# Side-chain swaps in a minibinder against LSm1

The starting design is a 90-residue minibinder that lays its first helix across strands of the U6 snRNA-associated Sm-like protein LSm1 from Cyanidiaceae, with its fourth helix beside a target helix. Every structure and binding call here is predicted, and none is measured.

Target sequence: MSDALVDDLDKRVLVYLRDGRFFLGYLRSFDQYGNLTLEDATERVVVNDEAFADIPRGLQVFRGENVVLFGAVDSEQRELEFLRKLRRVTEEEIRRMEQAVAEDHAALRRRERLEWPAFDDGAL

Starting design: SFFFFAFYYIVLIFLLVKSDKKAQKLLEKLVEAINDPKKYKKRLKKFMKYAKKNYDEEDFKYIMDLMKEHIEKSGSPNAPEFLEVLKEFQ

Computed backbone of the complex, before any changes:
Amino acid sequence: MSDALVDDLDKRVLVYLRDGRFFLGYLRSFDQYGNLTLEDATERVVVNDEAFADIPRGLQVFRGENVVLFGAVDSEQRELEFLRKLRRVTEEEIRRMEQAVAEDHAALRRRERLEWPAFDDGAL
Amino acid sequence: SFFFFAFYYIVLIFLLVKSDKKAQKLLEKLVEAINDPKKYKKRLKKFMKYAKKNYDEEDFKYIMDLMKEHIEKSGSPNAPEFLEVLKEFQ
Repeated sequence: MSDALVDDLDKRVLVYLRDGRFFLGYLRSFDQYGNLTLEDATERVVVNDEAFADIPRGLQVFRGENVVLFGAVDSEQRELEFLRKLRRVTEEEIRRMEQAVAEDHAALRRRERLEWPAFDDGAL
Repeated sequence: SFFFFAFYYIVLIFLLVKSDKKAQKLLEKLVEAINDPKKYKKRLKKFMKYAKKNYDEEDFKYIMDLMKEHIEKSGSPNAPEFLEVLKEFQ
């Protein structure tokens, strides 16, 4: 267990948190409780396989209980393949896109449960 | 014993399906079963079936490749068995 984490020190790691956020940064320390310290961390936000933003966050400490998984970046080719499918946007734009997705999902749930705002005749 | 290098690839899949809550839930359940080979196998089939139905061919192939990398590099003694499951979806 601890040997694998030692091997990841000073490597760039991708972290997935329980609240759904993703971070990239250099693993500088960990402890017996799984708390992690990342330097030069960025929060990576992705929407709909369309767009991403990397938001600088600097030095970040994550409590072990909030970390779902993390792993050292193992393939720059896979990283590049992932990012090339996406458009890089600003923090402001990615937040608007996240908001739009949340509104679409809420509207879809309303339509499925309660409302018939337009009759679907299938011909259109 | 469960801190394998392969988690990078599974986290990439989480990131790819971030906006798909059902895919996220299926993938989280898969990871929860990492120490129970029978549950893992069942949940792997369920995730891959969902992904094949709901993603276009290019994205599904990418998900498949990432899942193969995750399993191959996981250090699991059951990796061959799980890779056989993935062949059902190729």

Binder helix 1 covers a largely hydrophobic patch formed by target Leu14, Tyr16, Phe22 and Leu69. Helix 4 meets target Phe82 and forms salt bridges with target Arg78 and Lys85. Below, residues belong to the binder unless marked as the target's. Each mutant is made from, and compared with, the parent sequence, meaning the best design so far.

## Y8I+Y62D+D65N+L66V

Y8I+Y62D+D65N+L66V ranks far worse, with no reliable placement on the target. Tyr8 lies against target Leu14 and the Gly71–Asp74 stretch and hydrogen-bonds to target Ser75 and Glu79, while Tyr62 rests on target Phe82. Losing both rings probably matters more than changing Asp65 and Leu66, which only graze target Arg78.

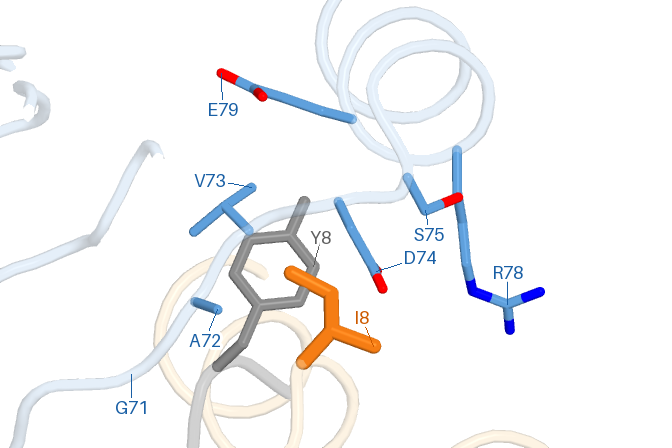
Y8I beside target Gly71–Ser75, Arg78 and Glu79, with the old side chain gray, the new one orange and target residues blue. Only one of the repeated predictions is pictured each time, with dashes for its possible hydrogen bonds; only those that persist from model to model count as bonds in the text.

## F3I+S19L+V31Y+D65E

F3I+S19L+V31Y+D65E is much less likely to bind, by the model, and its position is uncertain. Loop residue Ser19 hydrogen-bonds to the backbone of target Asn48, which a leucine side chain cannot do. Tyrosine may also crowd the spot where Val31, in helix 2, meets target Leu69. Phe3 and Asp65 contribute little contact.

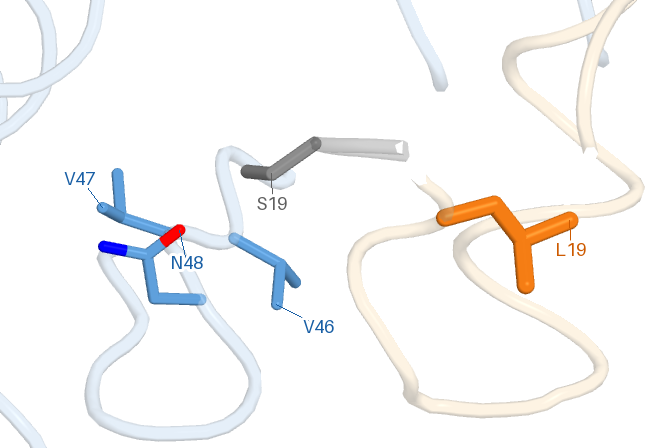
S19L, overlaid on the parent's pose, near target Val46, Val47 and Asn48.

## Y8G+L16I

Y8G+L16I is predicted to weaken binding sharply, leaving no dependable complex. Glycine removes the whole Tyr8 side chain and tends to destabilize helices. That seems the larger loss, although isoleucine also reshapes the contact Leu16 makes with target Phe82.

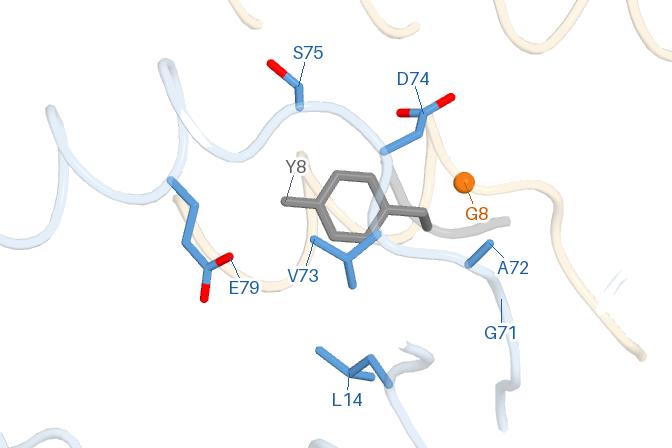
Y8G with target Leu14, Gly71–Ser75 and Glu79.

## F5N+L66P

F5N+L66P ranks worse, and the binder sits differently. Phe5 has no consistent target contact, and Asn5 only brushes target Ala72, Asp74 and Arg78. Pro66 loses leucine's faint contact with target Arg78 and, lacking a backbone NH, may distort helix 4.

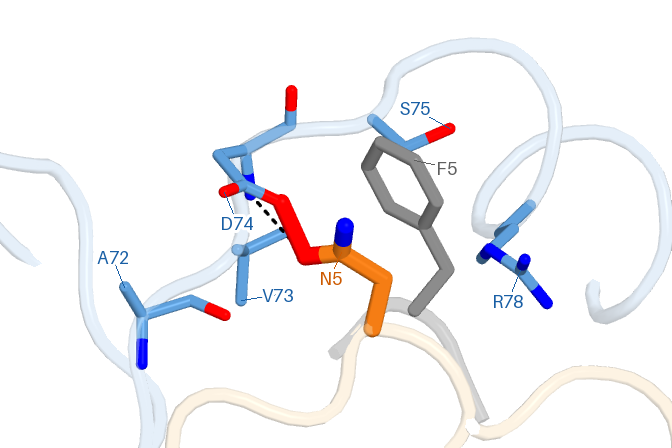
F5N near target Ala72–Ser75 and Arg78, with the parent overlaid on the new pose.

## F7Y+Y8V+L16W+K18M

F7Y+Y8V+L16W+K18M is expected to reduce affinity greatly, and the model cannot place it with confidence. Valine is too short to span the Tyr8 site, tryptophan adds bulk by target Phe82, and methionine cannot keep the Lys18 salt bridge to target Glu98. Any of these could contribute, while Tyr7 retains the ring that meets target Leu69.

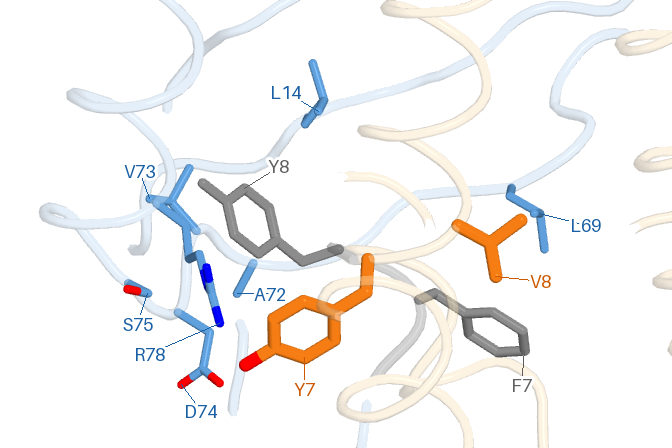
Y8V and F7Y, overlaid on the parent's pose, near target Leu14, Leu69 and Ala72–Ser75.

## V11M+S19T

V11M+S19T is predicted to strengthen binding and becomes the parent sequence. Met11 keeps valine's contacts with target Leu14, Phe22 and Leu69 and extends to target Tyr16 and Phe70, suggesting that the longer, flexible chain fills the patch more fully. Thr19 preserves the hydrogen bond to the target Asn48 backbone, adds another to that residue, and touches target Val47 and Val101. Either swap could account for the gain.

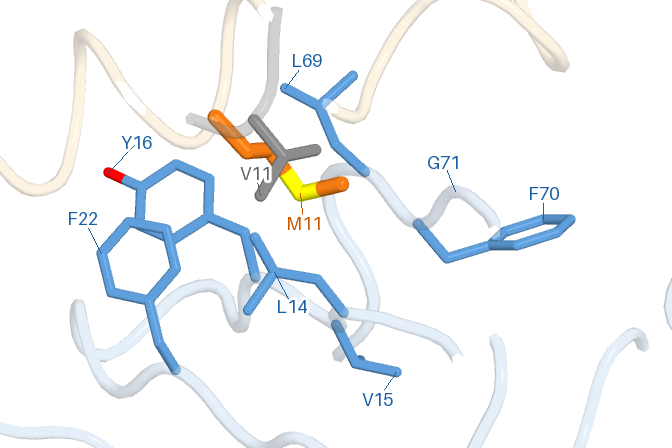
V11M among target Leu14, Tyr16, Phe22, Leu69 and Phe70.

## L12F+E28G

With L12F+E28G the design ranks far worse and has no trustworthy pose. Leu12 now sits against target Phe82, where a rigid ring may not fit. Glycine removes the hydrogen bond from Glu28 to target Tyr16 and could loosen helix 2.

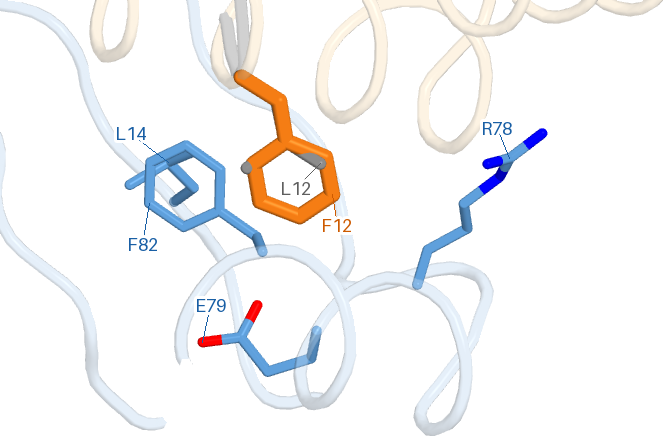
L12F, overlaid on the parent's pose, near target Leu14, Arg78, Glu79 and Phe82.

## L16E+D65V

L16E+D65V is far less likely to bind, by the model, which finds no firm pose. Both original residues make only glancing contacts, so these explain little. Glu16 would, however, put a negative charge near target Phe82 and Asp49, and valine is a poor helix former.

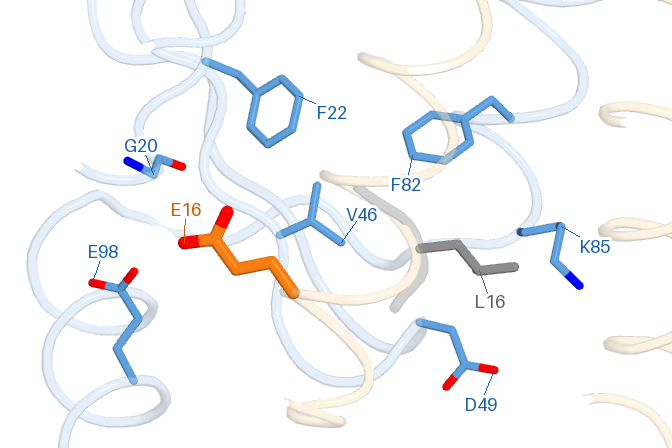
L16E, overlaid on the parent's pose, near target Phe22, Asp49, Phe82 and Lys85.

## L12Q+K73R

L12Q+K73R is expected to reduce affinity steeply, and its placement is unresolved. Arginine keeps the charge that pairs Lys73 with target Asp74. Suspicion therefore falls more on glutamine, which brings a polar amide to the greasy contact between Leu12 and target Phe82.

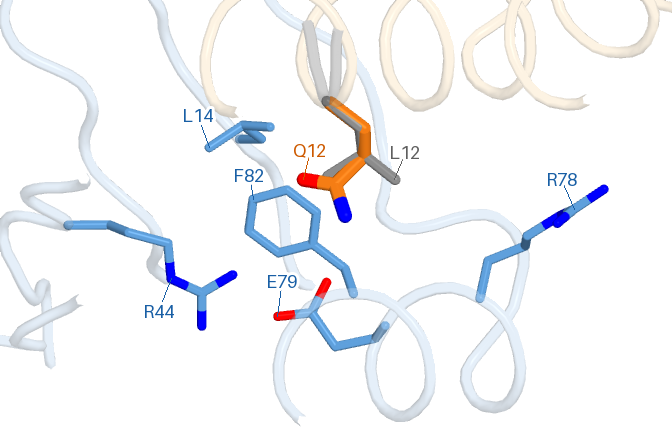
L12Q, overlaid on the parent's pose, near target Leu14, Arg78 and Phe82.

## F14L+L15M

F14L+L15M ranks better and is carried forward. Leu14 holds on to target Tyr16 and Phe22 but gives up target Leu69. Met15 stays on target Phe22, Arg44 and Phe82, trading target Val46 for target Leu14. Nearby, Met11 gains target Val15, while Tyr8 loses its hydrogen bond to target Glu79. The pair may let helix 1 settle more snugly, though the contacts show no obvious cause.

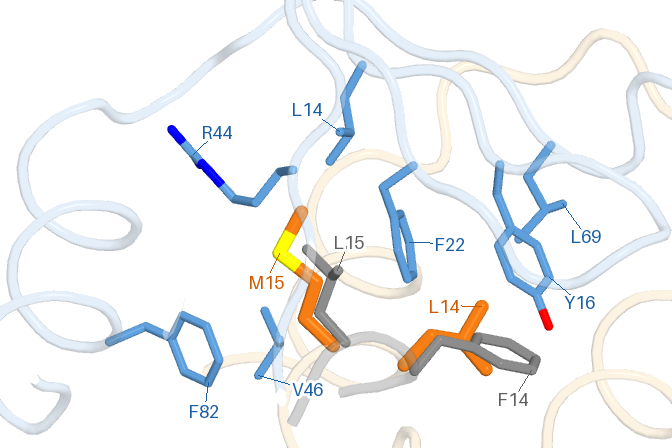
L15M and F14L against target Leu14, Tyr16, Phe22, Arg44 and Phe82.

## M15K+E58D

M15K+E58D is predicted to weaken binding greatly, and the pose changes. Lys15 abandons methionine's contacts and just skims target Tyr16, plausibly because a positive charge is unwelcome between hydrophobic side chains and target Arg44. In helix 4, the shorter Asp58 loses the salt bridge Glu58 makes with target Lys85.

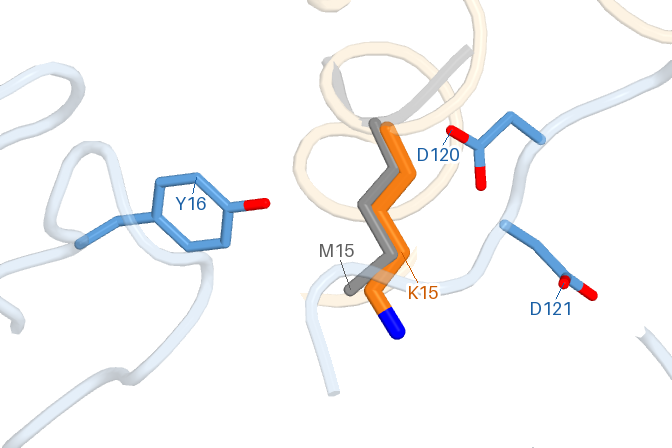
M15K near target Tyr16, Asp120 and Asp121, with the parent overlaid on the new pose.

## Y8W+I10V+L12I+M15H

Y8W+I10V+L12I+M15H ranks far worse, without a credible pose. Tryptophan may be too large for the Tyr8 site, and histidine too polar and rigid to replace Met15. The milder swaps affect Ile10, at the edge of target Leu69, and Leu12, now on target Arg78. Their separate effects are unknown.

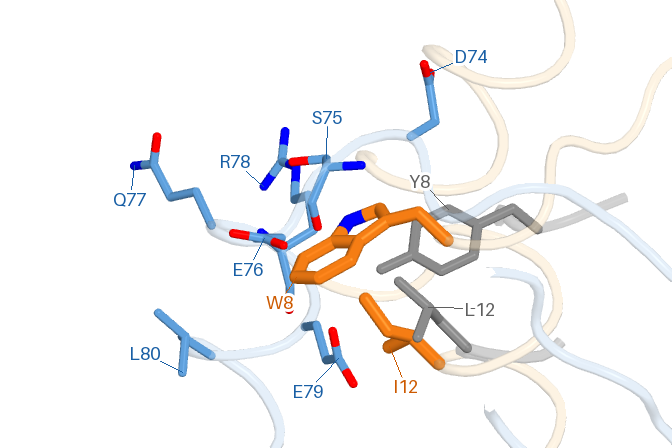
Y8W and L12I, overlaid on the parent's pose, beside target Asp74–Leu80.

## Y9F+D65Y

Y9F+D65Y leaves the binder much less likely to bind, by the model, and without a settled position. Phenylalanine lacks the hydroxyl for Tyr9's hydrogen bond to target Asp74, and tyrosine cannot sustain the salt bridge Asp65 now makes with target Arg78. The lost charge pairing may be the costlier change.

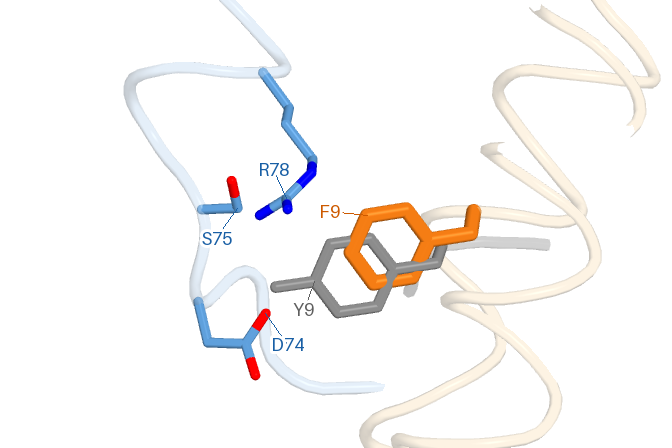
Y9F beside target Asp74, Ser75 and Arg78.

## F2I+Y8F

F2I+Y8F is expected to reduce affinity substantially, with no convincing complex. In this parent, Phe2 in the N-terminal loop touches target Gly64 and Glu65, and Tyr8 hydrogen-bonds to the target Ser75 backbone. Both swaps are chemically modest, and these contacts do not readily explain so large a drop.

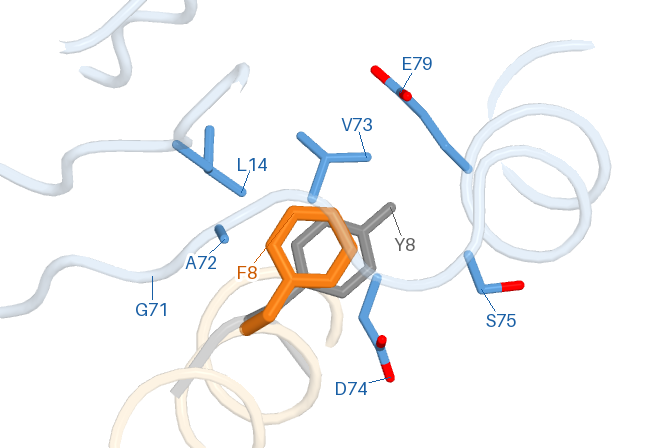
Y8F, overlaid on the parent's pose, near target Leu14, Gly71–Ser75 and Glu79.

## F7Y+Y8F+Y62F+D65E

F7Y+Y8F+Y62F+D65E is expected to enhance affinity and becomes the parent sequence. Tyr7 stays on target Leu69, though its backbone hydrogen bond to target Phe70 lapses. Phe8 lies against target Leu14, Val73, Ser75 and Glu79 without tyrosine's hydrogen bond. Phe62 gives up a hydrogen bond to the target Arg78 backbone and spreads over target Glu81, Phe82 and Lys85. Glu65 keeps the salt bridge to target Arg78, despite nearing the like-charged target Glu81.

Tyr9 and Lys73 also lose their polar links to target Asp74, so improved packing may outweigh several polar contacts. F7Y, Y8F and D65E each appear in earlier mutants that rank far worse, showing how much a swap's companions matter.

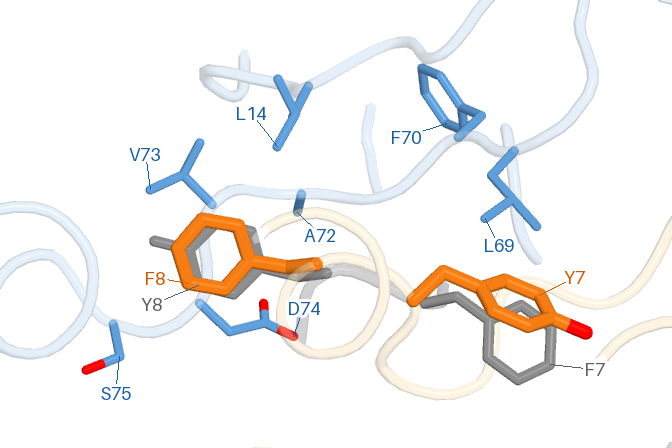
Y8F and F7Y beside target Leu14, Leu69, Phe70 and Ala72–Ser75.

## I10L+F62K

I10L+F62K ranks far worse. Position 10 remains marginal to target Leu69, but Lys62 loses the ring's contacts with target Glu81 and Phe82 and sets its positive charge beside target Lys85. Lost packing and repulsion are the likely causes, and the return of the Tyr9 and Lys73 links to target Asp74 does not compensate.

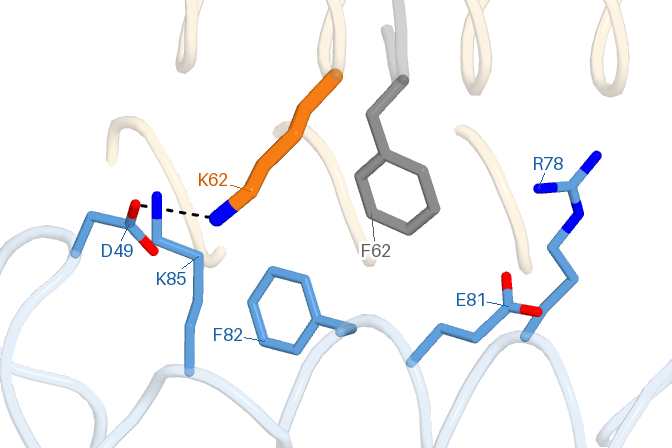
F62K near target Arg78, Glu81, Phe82 and Lys85.

## F2P+A6N

F2P+A6N is more likely to bind, by the model, and is kept. Neither Phe2 in this parent nor Pro2 contacts the target consistently. Whereas Ala6 only brushes target Asp74, Asn6 rests on target Gly71 and hydrogen-bonds to the target Ala72 backbone. Tyr7 regains its backbone bond to target Phe70, while Glu28 loses its bond to target Tyr16. Securing the loop along this strand probably helps, although proline may contribute indirectly.

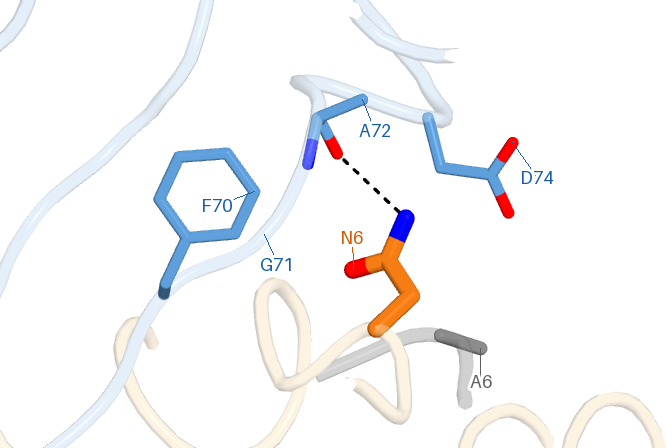
A6N beside target Phe70, Gly71, Ala72 and Asp74.

## F62M+L66F

F62M+L66F is predicted to weaken binding severely, and no reliable pose emerges. Methionine is hydrophobic but lacks the flat face that Phe62 presents to target Glu81, Phe82 and Lys85. Phenylalanine may also crowd the place where Leu66 now meets target Arg78.

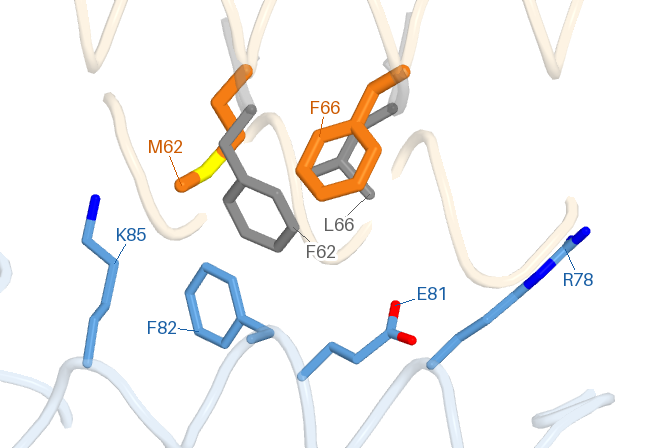
F62M and L66F beside target Arg78, Glu81, Phe82 and Lys85.

## M11H+E69A

M11H+E69A ranks far worse and cannot be positioned confidently. Histidine brings a polar ring into the hydrophobic patch that Met11 fills, and alanine removes the salt bridge from Glu69 in helix 4 to target Arg78. Either could be responsible.

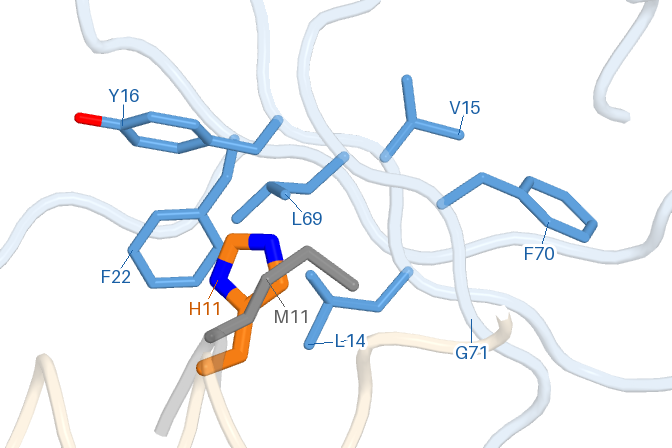
M11H among target Leu14, Tyr16, Phe22, Leu69 and Phe70.

## The final design and the target's preferences

The best design carries F2P+A6N+F7Y+Y8F+V11M+F14L+L15M+S19T+Y62F+D65E. It ranks far better than the start, and its interface is predicted with confidence.

Final design: SPFFFNYFYIMLILMLVKTDKKAQKLLEKLVEAINDPKKYKKRLKKFMKYAKKNYDEEDFKFIMELMKEHIEKSGSPNAPEFLEVLKEFQ

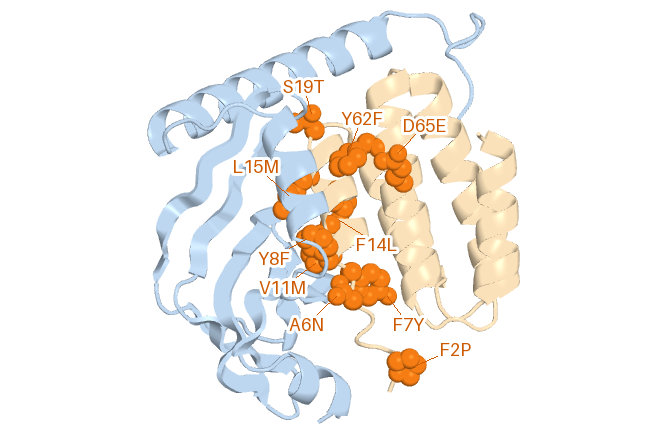
The whole final complex, with the target pale blue, the binder pale orange and side chains that differ from the start as orange spheres.

Because swaps always come in groups, preferences at single positions are inferences. The predictions favor flexible hydrophobic side chains over the target's strands: methionine at 11 and 15 and leucine at 14, all meeting target Phe22. They favor a six-membered aromatic ring at 8, by target Leu14 and Val73, and another at 62, on target Phe82, supported by Leu12 and Leu16. At the margins, Asn6 and the Tyr7 backbone hydrogen-bond to the target's Phe70–Ala72 strand, and a small hydroxyl-bearing residue at 19 suits target Asn48. Acidic residues at 58 and 59 complement target Lys85, as those at 65 and 69 do target Arg78.

The predictions argue against polar or charged side chains at 11, 12, 15 and 16, much smaller or larger ones at 8, and losing the ring at 62, particularly to lysine. Mutants that put proline or glycine within the helices, or remove the acidic partners of target Arg78 and Lys85, are likewise disfavored.